Designing a nanobody against a Mycoplasma DUF192 protein

The target is a DUF192 domain-containing protein from an unclassified Mycoplasma, possibly just one domain of it.

Target sequence: MYLIYKNNKLKIYEYKTFFKKLFGLMNKKNISYGIRINNCNSIHTFFMKENIDICITDKTNNIIYLKENLSKNKVILPIKKGKYVYEFPINTISKYNLKLNDKIKVTE

Starting nanobody sequence: QVQLQESGGGLVMTGGSLRLSCAVSGRTSSVNAVAWFRQAPGKEREFVSGMLVIDGFTYSADSVKDRFTISRDKTKNTVYLQMNSLKPEDTAVYYCAAVARSGDGNPMREEFYDYWGQGTQVTVSS

The site consists mostly of loops. It includes the target's His44, Phe46 and Phe47, the stretch from Asn73 to Lys80, and the strand residues Tyr65 and Lys67. The nanobody meets it with its binding loops CDR1, CDR2 and CDR3, and numbering runs sequentially along each chain, without an antibody scheme.

All structures and binding effects here are computed, and none should be taken as a laboratory result. Each candidate is built on the running best and compared with it. Changes always refer to the binder.

1. What does Pro107Gly do in CDR3? The predicted effect is negative. Proline rests against the target's Phe46, Lys74 and Val75, whereas the glycine version cannot be placed with confidence. Losing the ring probably removes both nonpolar surface and a restraint on the loop. Proline stays.

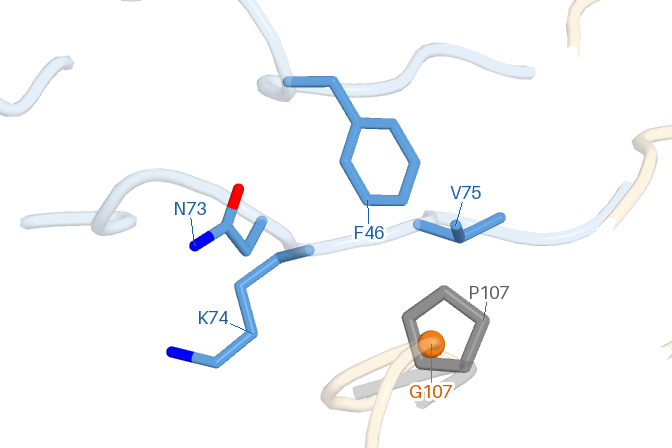
Pro107Gly near the target's Phe46, Lys74 and Val75, with the old side chain in gray, the new in orange and target residues in blue. Only one of the repeated predictions is pictured each time, with dashes for its possible hydrogen bonds; a bond that most other predictions lack is treated as absent in the text.

2. How does Asp55Glu fare in CDR2? Predicted affinity is about the same. Aspartate only grazes the target's Lys20 and His44, and the longer glutamate grazes Phe19 instead. Binder Ile54 also loses touch with the target's Ser42. Neither acid appears to contribute much, and aspartate is retained.

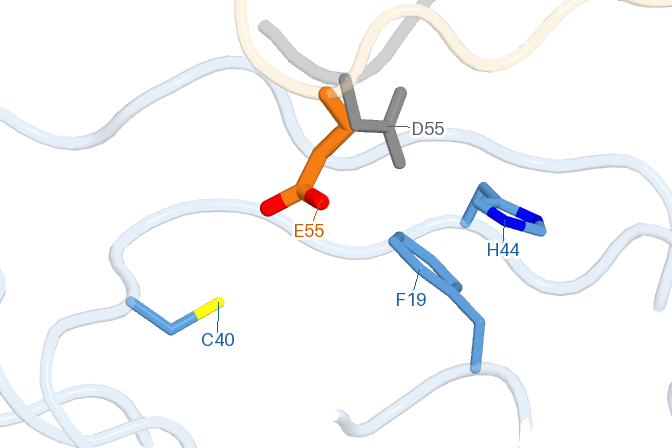
Asp55Glu with the target's Phe19, Cys40 and His44.

3. What happens with Asn32Gln + Leu52His? This candidate ranks far worse. Asn32 in CDR1 lies against the target's Pro78, and Leu52 in CDR2 against His44 and Val75, but the changed nanobody has no reliable modelled position. A polar histidine may sit poorly beside valine, although the pairing prevents blaming either change alone. Both are dropped.

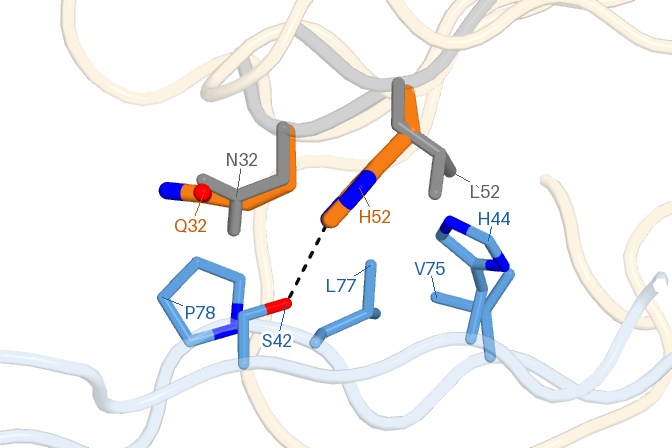
Asn32Gln + Leu52His with the target's Ser42, His44, Val75, Leu77 and Pro78.

4. What is the effect of Gly105Ser in CDR3? Predicted affinity decreases sharply. Glycine forms a backbone-to-backbone hydrogen bond with the target's Val75, and with serine the model finds no convincing arrangement of the complex. Serine has the same backbone groups available, so the contacts do not explain the loss. Glycine remains.

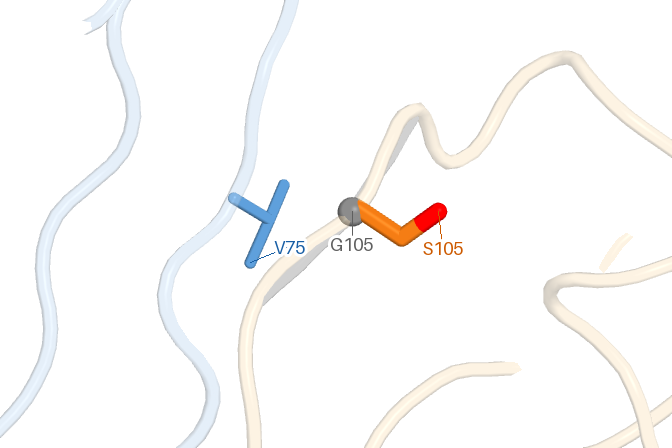
Gly105Ser beside the target's Val75.

5. How does Met108Leu compare? It comes out level in the prediction. At this CDR3 position, methionine leans on the target's Phe46, while the shorter, branched leucine meets Asn73 instead. Trading the aromatic neighbour for a polar one seems to cost little, but nothing is gained and methionine stays.

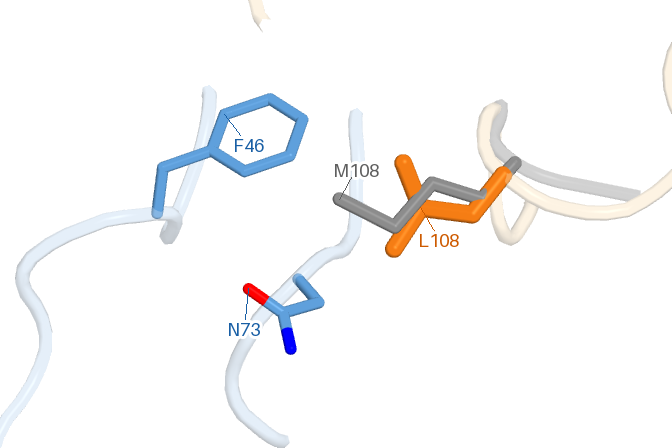
Met108Leu with the target's Phe46 and Asn73.

6. Where does Asn32Asp + Pro107Leu land? It comes out behind in the prediction. Asp32 keeps the target's Pro78 and adds Leu77, while Leu107 keeps Phe46 and Val75 but loses Lys74. Binder Ile54 also leaves Ser42. A charge beside nonpolar residues could be costly, as could losing proline's rigidity, and this candidate cannot separate them. Neither change is kept.

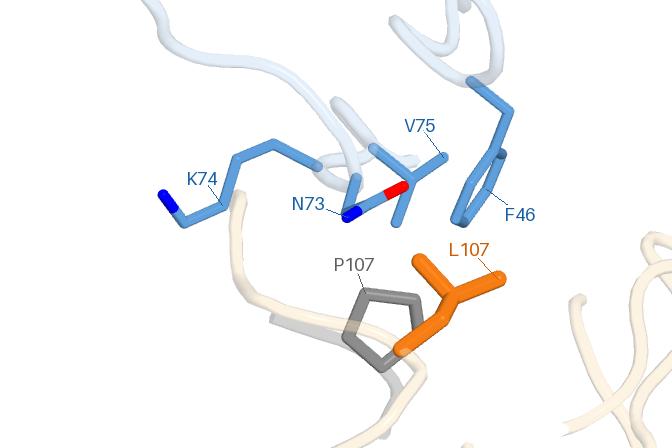
Pro107Leu, one change of the pair, with the target's Phe46, Asn73, Lys74 and Val75.

7. What follows from Leu52Met in CDR2? The change is predicted to destabilize the complex. Leucine touches both His44 and Val75 on the target, but methionine reaches only Val75, and binder Ile54 slips off Ser42. Both side chains are hydrophobic, so the difference probably lies in how their shapes fit against His44. Leucine is retained.

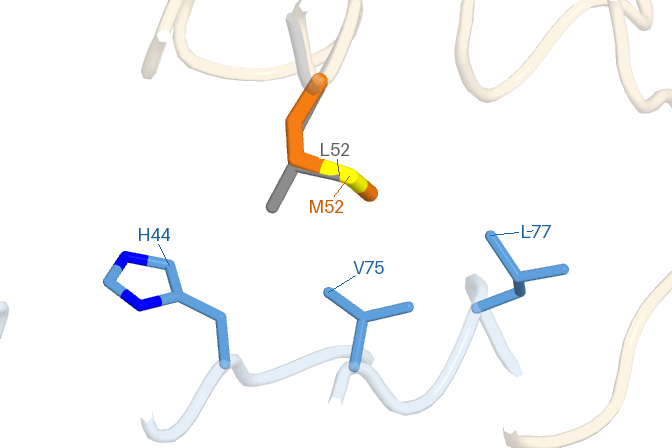
Leu52Met with the target's His44, Val75 and Leu77.

8. What does Ser102Glu bring to CDR3? Predicted affinity increases. Serine hydrogen-bonds to the backbone of the target's Pro78. Glutamate reaches further along that loop, lying against Ile79 and hydrogen-bonding to the backbone of Lys80. Its length likely helps by combining nonpolar contact with a polar anchor, and no salt bridge to the lysine is seen. This candidate becomes the running best.

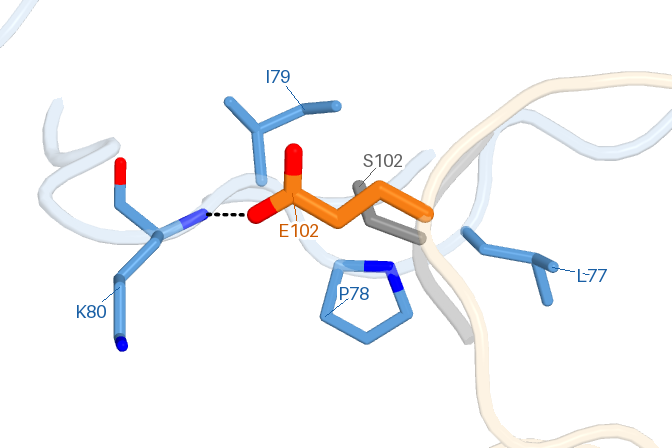
Ser102Glu with the target's Leu77, Pro78, Ile79 and Lys80.

9. How does Leu52Ile play out? It ranks worse. Isoleucine holds on to the target's Val75 but, like methionine, loses His44. It is the same size as leucine but branches closer to the backbone, which strengthens the inference that reaching His44 matters. Leucine stays.

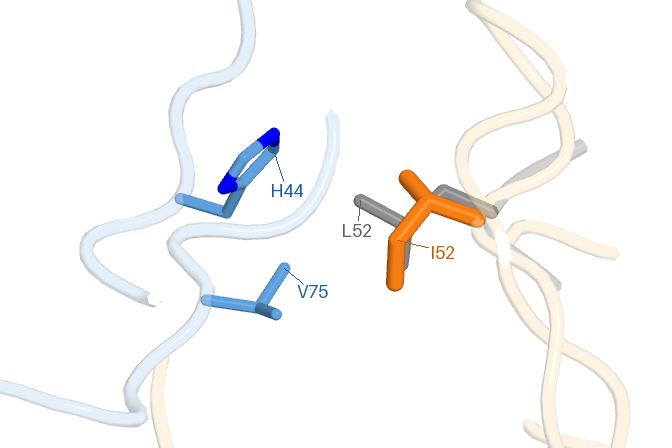
Leu52Ile with the target's His44 and Val75.

10. What does Gly105Leu do? The predicted effect is neutral. Leucine preserves the backbone hydrogen bond to the target's Val75 and adds side-chain contact with Val75 and Leu77. Elsewhere, binder Glu102 gains contact with Lys80 and Pro107 with Asn73, while Asp55 loses Phe18, Asp104 loses Ile76 and Met108 loses Phe46. These shifts may cancel out. Glycine is kept, but there is evidently room for a side chain, so bulk alone cannot explain the serine result.

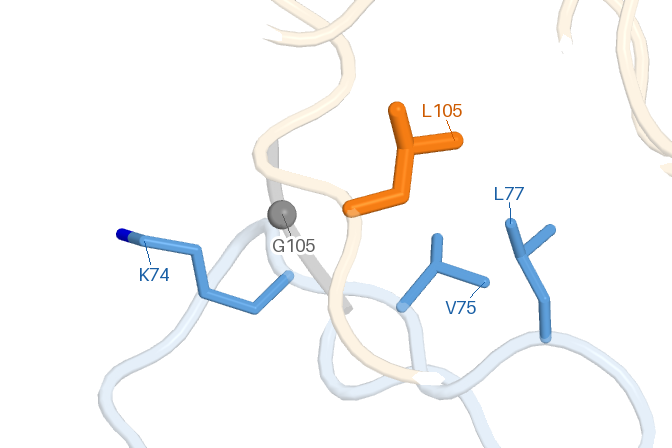
Gly105Leu with the target's Lys74, Val75 and Leu77.

11. How does the complex respond to Leu52Phe? Predicted affinity is essentially unchanged. The ring keeps the target's His44 and Val75 and adds Phe46, while binder Asp55 loses Phe18. This fits the idea that a hydrophobic residue here needs to span His44 and Val75, with no evident reward for extra size. Leucine remains.

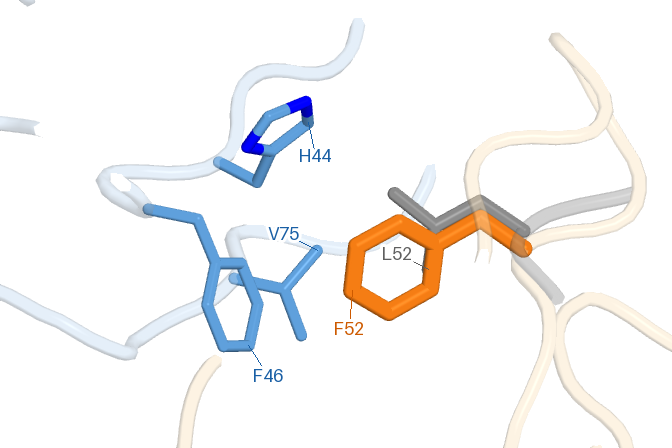
Leu52Phe with the target's His44, Phe46 and Val75.

12. What comes of Asp104Phe + Asn106Glu in CDR3? The pair is predicted to stabilize the complex. Asp104 hydrogen-bonds to the target's Tyr65, forms a salt bridge with Lys67 and touches Ile76. Phe104 gives up the salt bridge and Ile76, but lies against Lys67, Leu70 and Lys74 and has a backbone hydrogen bond to Tyr65. Glu106 keeps asparagine's contact with Lys74 and adds a salt bridge to it, while binder Asp55 loses Phe18. The ring may gain by covering leucine and the lysines' nonpolar stems, and the acid by pairing charges, but neither is tested alone. Both enter the running best.

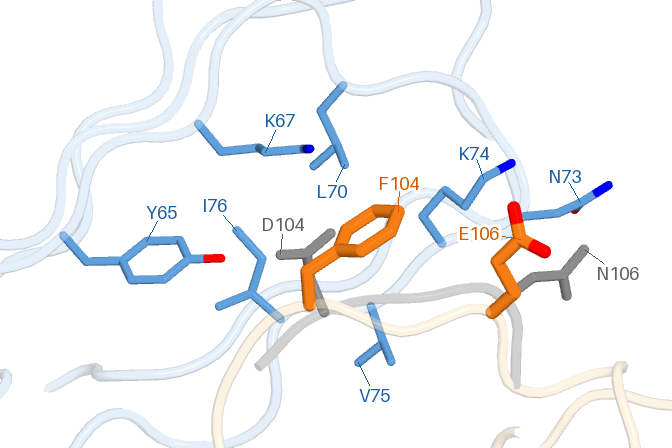
Asp104Phe + Asn106Glu with the target's Tyr65, Lys67, Leu70, Lys74 and Ile76.

13. Where does Ile54Leu leave the design? It ranks about the same. Isoleucine in CDR2 touches the target's Ser42 and Pro78, and leucine keeps only Pro78. As with Asp55Glu, losing Ser42 carries no clear penalty, which suggests that this contact is minor. Isoleucine stays.

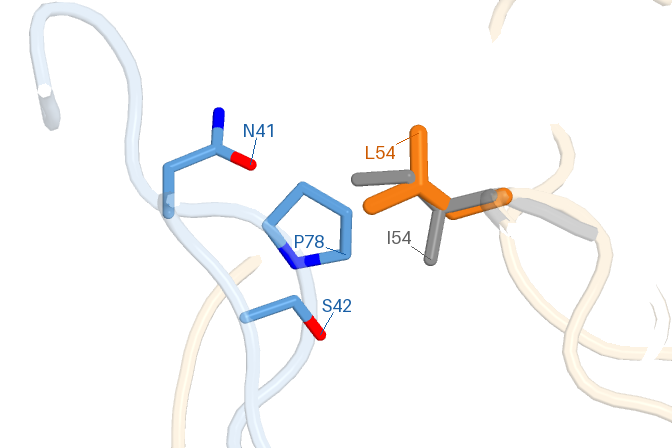
Ile54Leu with the target's Asn41, Ser42 and Pro78.

14. What is the result of Asn32Phe in CDR1? The predicted effect is negative. In the running best, asparagine touches the target's Leu77 and Pro78, and phenylalanine meets the same residues. Binder Ile54 loses Ser42, but that has been tolerated before, so the contacts leave this result unexplained. The change is discarded.

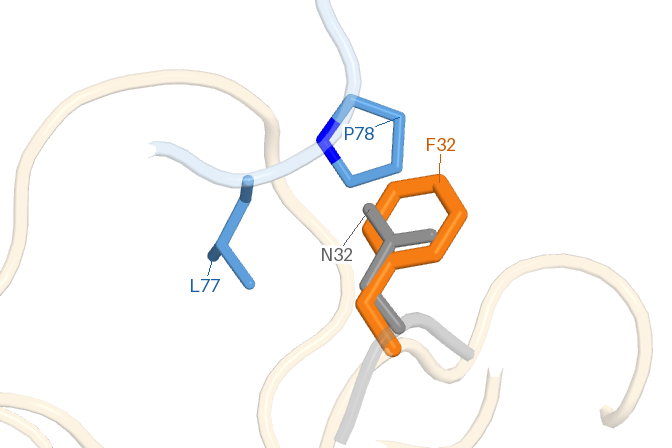
Asn32Phe with the target's Leu77 and Pro78.

15. How does Tyr59Glu fare in CDR2? Predicted affinity decreases. Both side chains touch the target's Phe46, but a charged carboxylate is probably a poorer partner for that ring than another aromatic ring. Binder Phe104 also loses its backbone hydrogen bond to Tyr65, which may contribute. Tyrosine is retained.

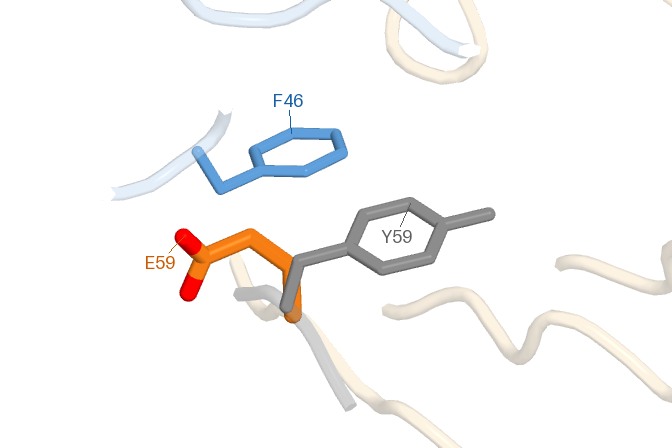
Tyr59Glu beside the target's Phe46.

16. What happens with Gly105Arg + Pro107Glu in CDR3? The candidate comes out far behind in the prediction. Gly105 bonds to the backbone of the target's Val75, and Pro107 sits against Phe46, Lys74 and Val75. With both replaced, no dependable complex is modelled. Bringing charges onto this largely nonpolar patch is a plausible cause, as is losing the proline, and their shares are unknown. Both changes are dropped.

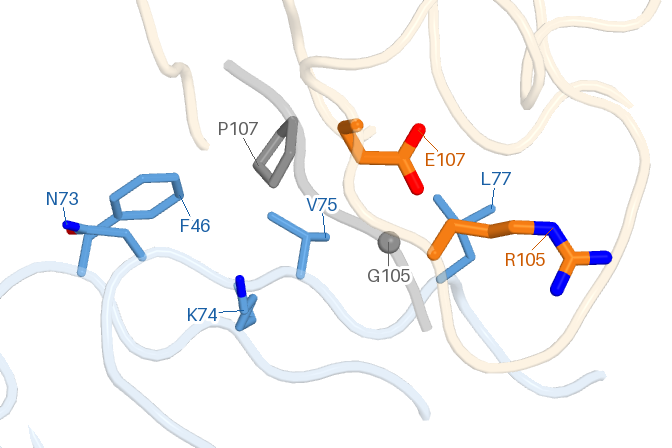
Gly105Arg + Pro107Glu with the target's Phe46, Lys74, Val75 and Leu77.

17. What does Phe112Met do in CDR3? The predicted effect is positive. Methionine touches the target's Val75 and Leu77, just as phenylalanine does in the running best. Around it, binder Arg101 gains contact with Leu77 and Phe104 with Ile76, while Asn32 loses Leu77. The slimmer, more flexible side chain may let the loop settle more closely on the target. The change is carried forward.

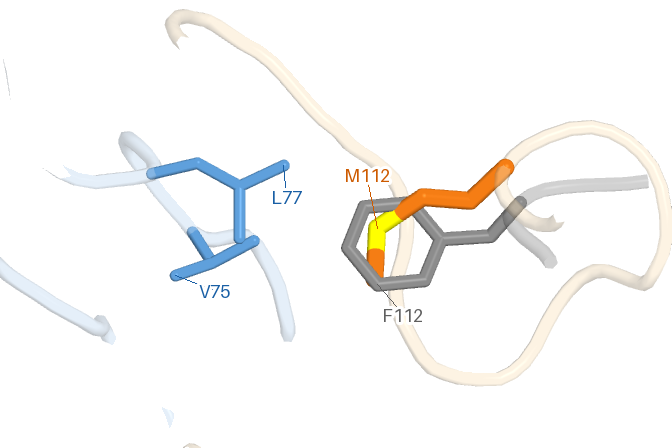
Phe112Met with the target's Val75 and Leu77.

The best design overall carries Ser102Glu + Asp104Phe + Asn106Glu + Phe112Met, all in CDR3. It ranks far better than the start, and its interface is predicted with confidence.

Its sequence: QVQLQESGGGLVMTGGSLRLSCAVSGRTSSVNAVAWFRQAPGKEREFVSGMLVIDGFTYSADSVKDRFTISRDKTKNTVYLQMNSLKPEDTAVYYCAAVAREGFGEPMREEMYDYWGQGTQVTVSS

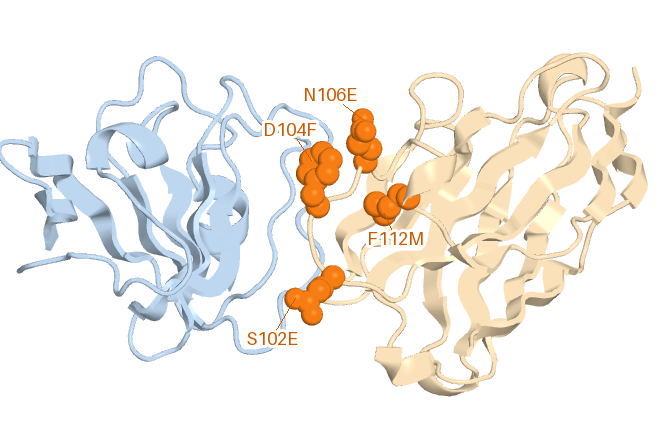
The whole final complex, with the target in pale blue, the binder in pale orange and side chains that differ from the start as orange spheres.

What does this target want from a binder? The predictions favor a CDR3 that runs along the target's Lys74 to Lys80 stretch, with backbone hydrogen bonds from Gly103 to Leu77 and from Gly105 to Val75. They favor proline at binder position 107, glycine or leucine at 105, and methionine over phenylalanine at 112. Toward the lysines, they favor glutamate at 102, reaching the Lys80 backbone, and phenylalanine at 104 together with glutamate at 106. In the final model Glu106 still touches Lys74 but shows no salt bridge, so that charge pairing is uncertain.

In CDR2, the predictions favor leucine or phenylalanine at 52, spanning the target's His44 and Val75, and tyrosine at 59 against Phe46. Binder Phe57 also covers His44, Phe46 and Phe47, though it is never varied. Positions 54, 55 and 108 tolerate the conservative swaps tried, while no candidate replacing Asn32 matches the running best.

The predictions weigh against removing Pro107, putting serine at 105, losing reach to His44 from position 52, and placing charged side chains against the nonpolar patch around the target's Phe46 and Val75.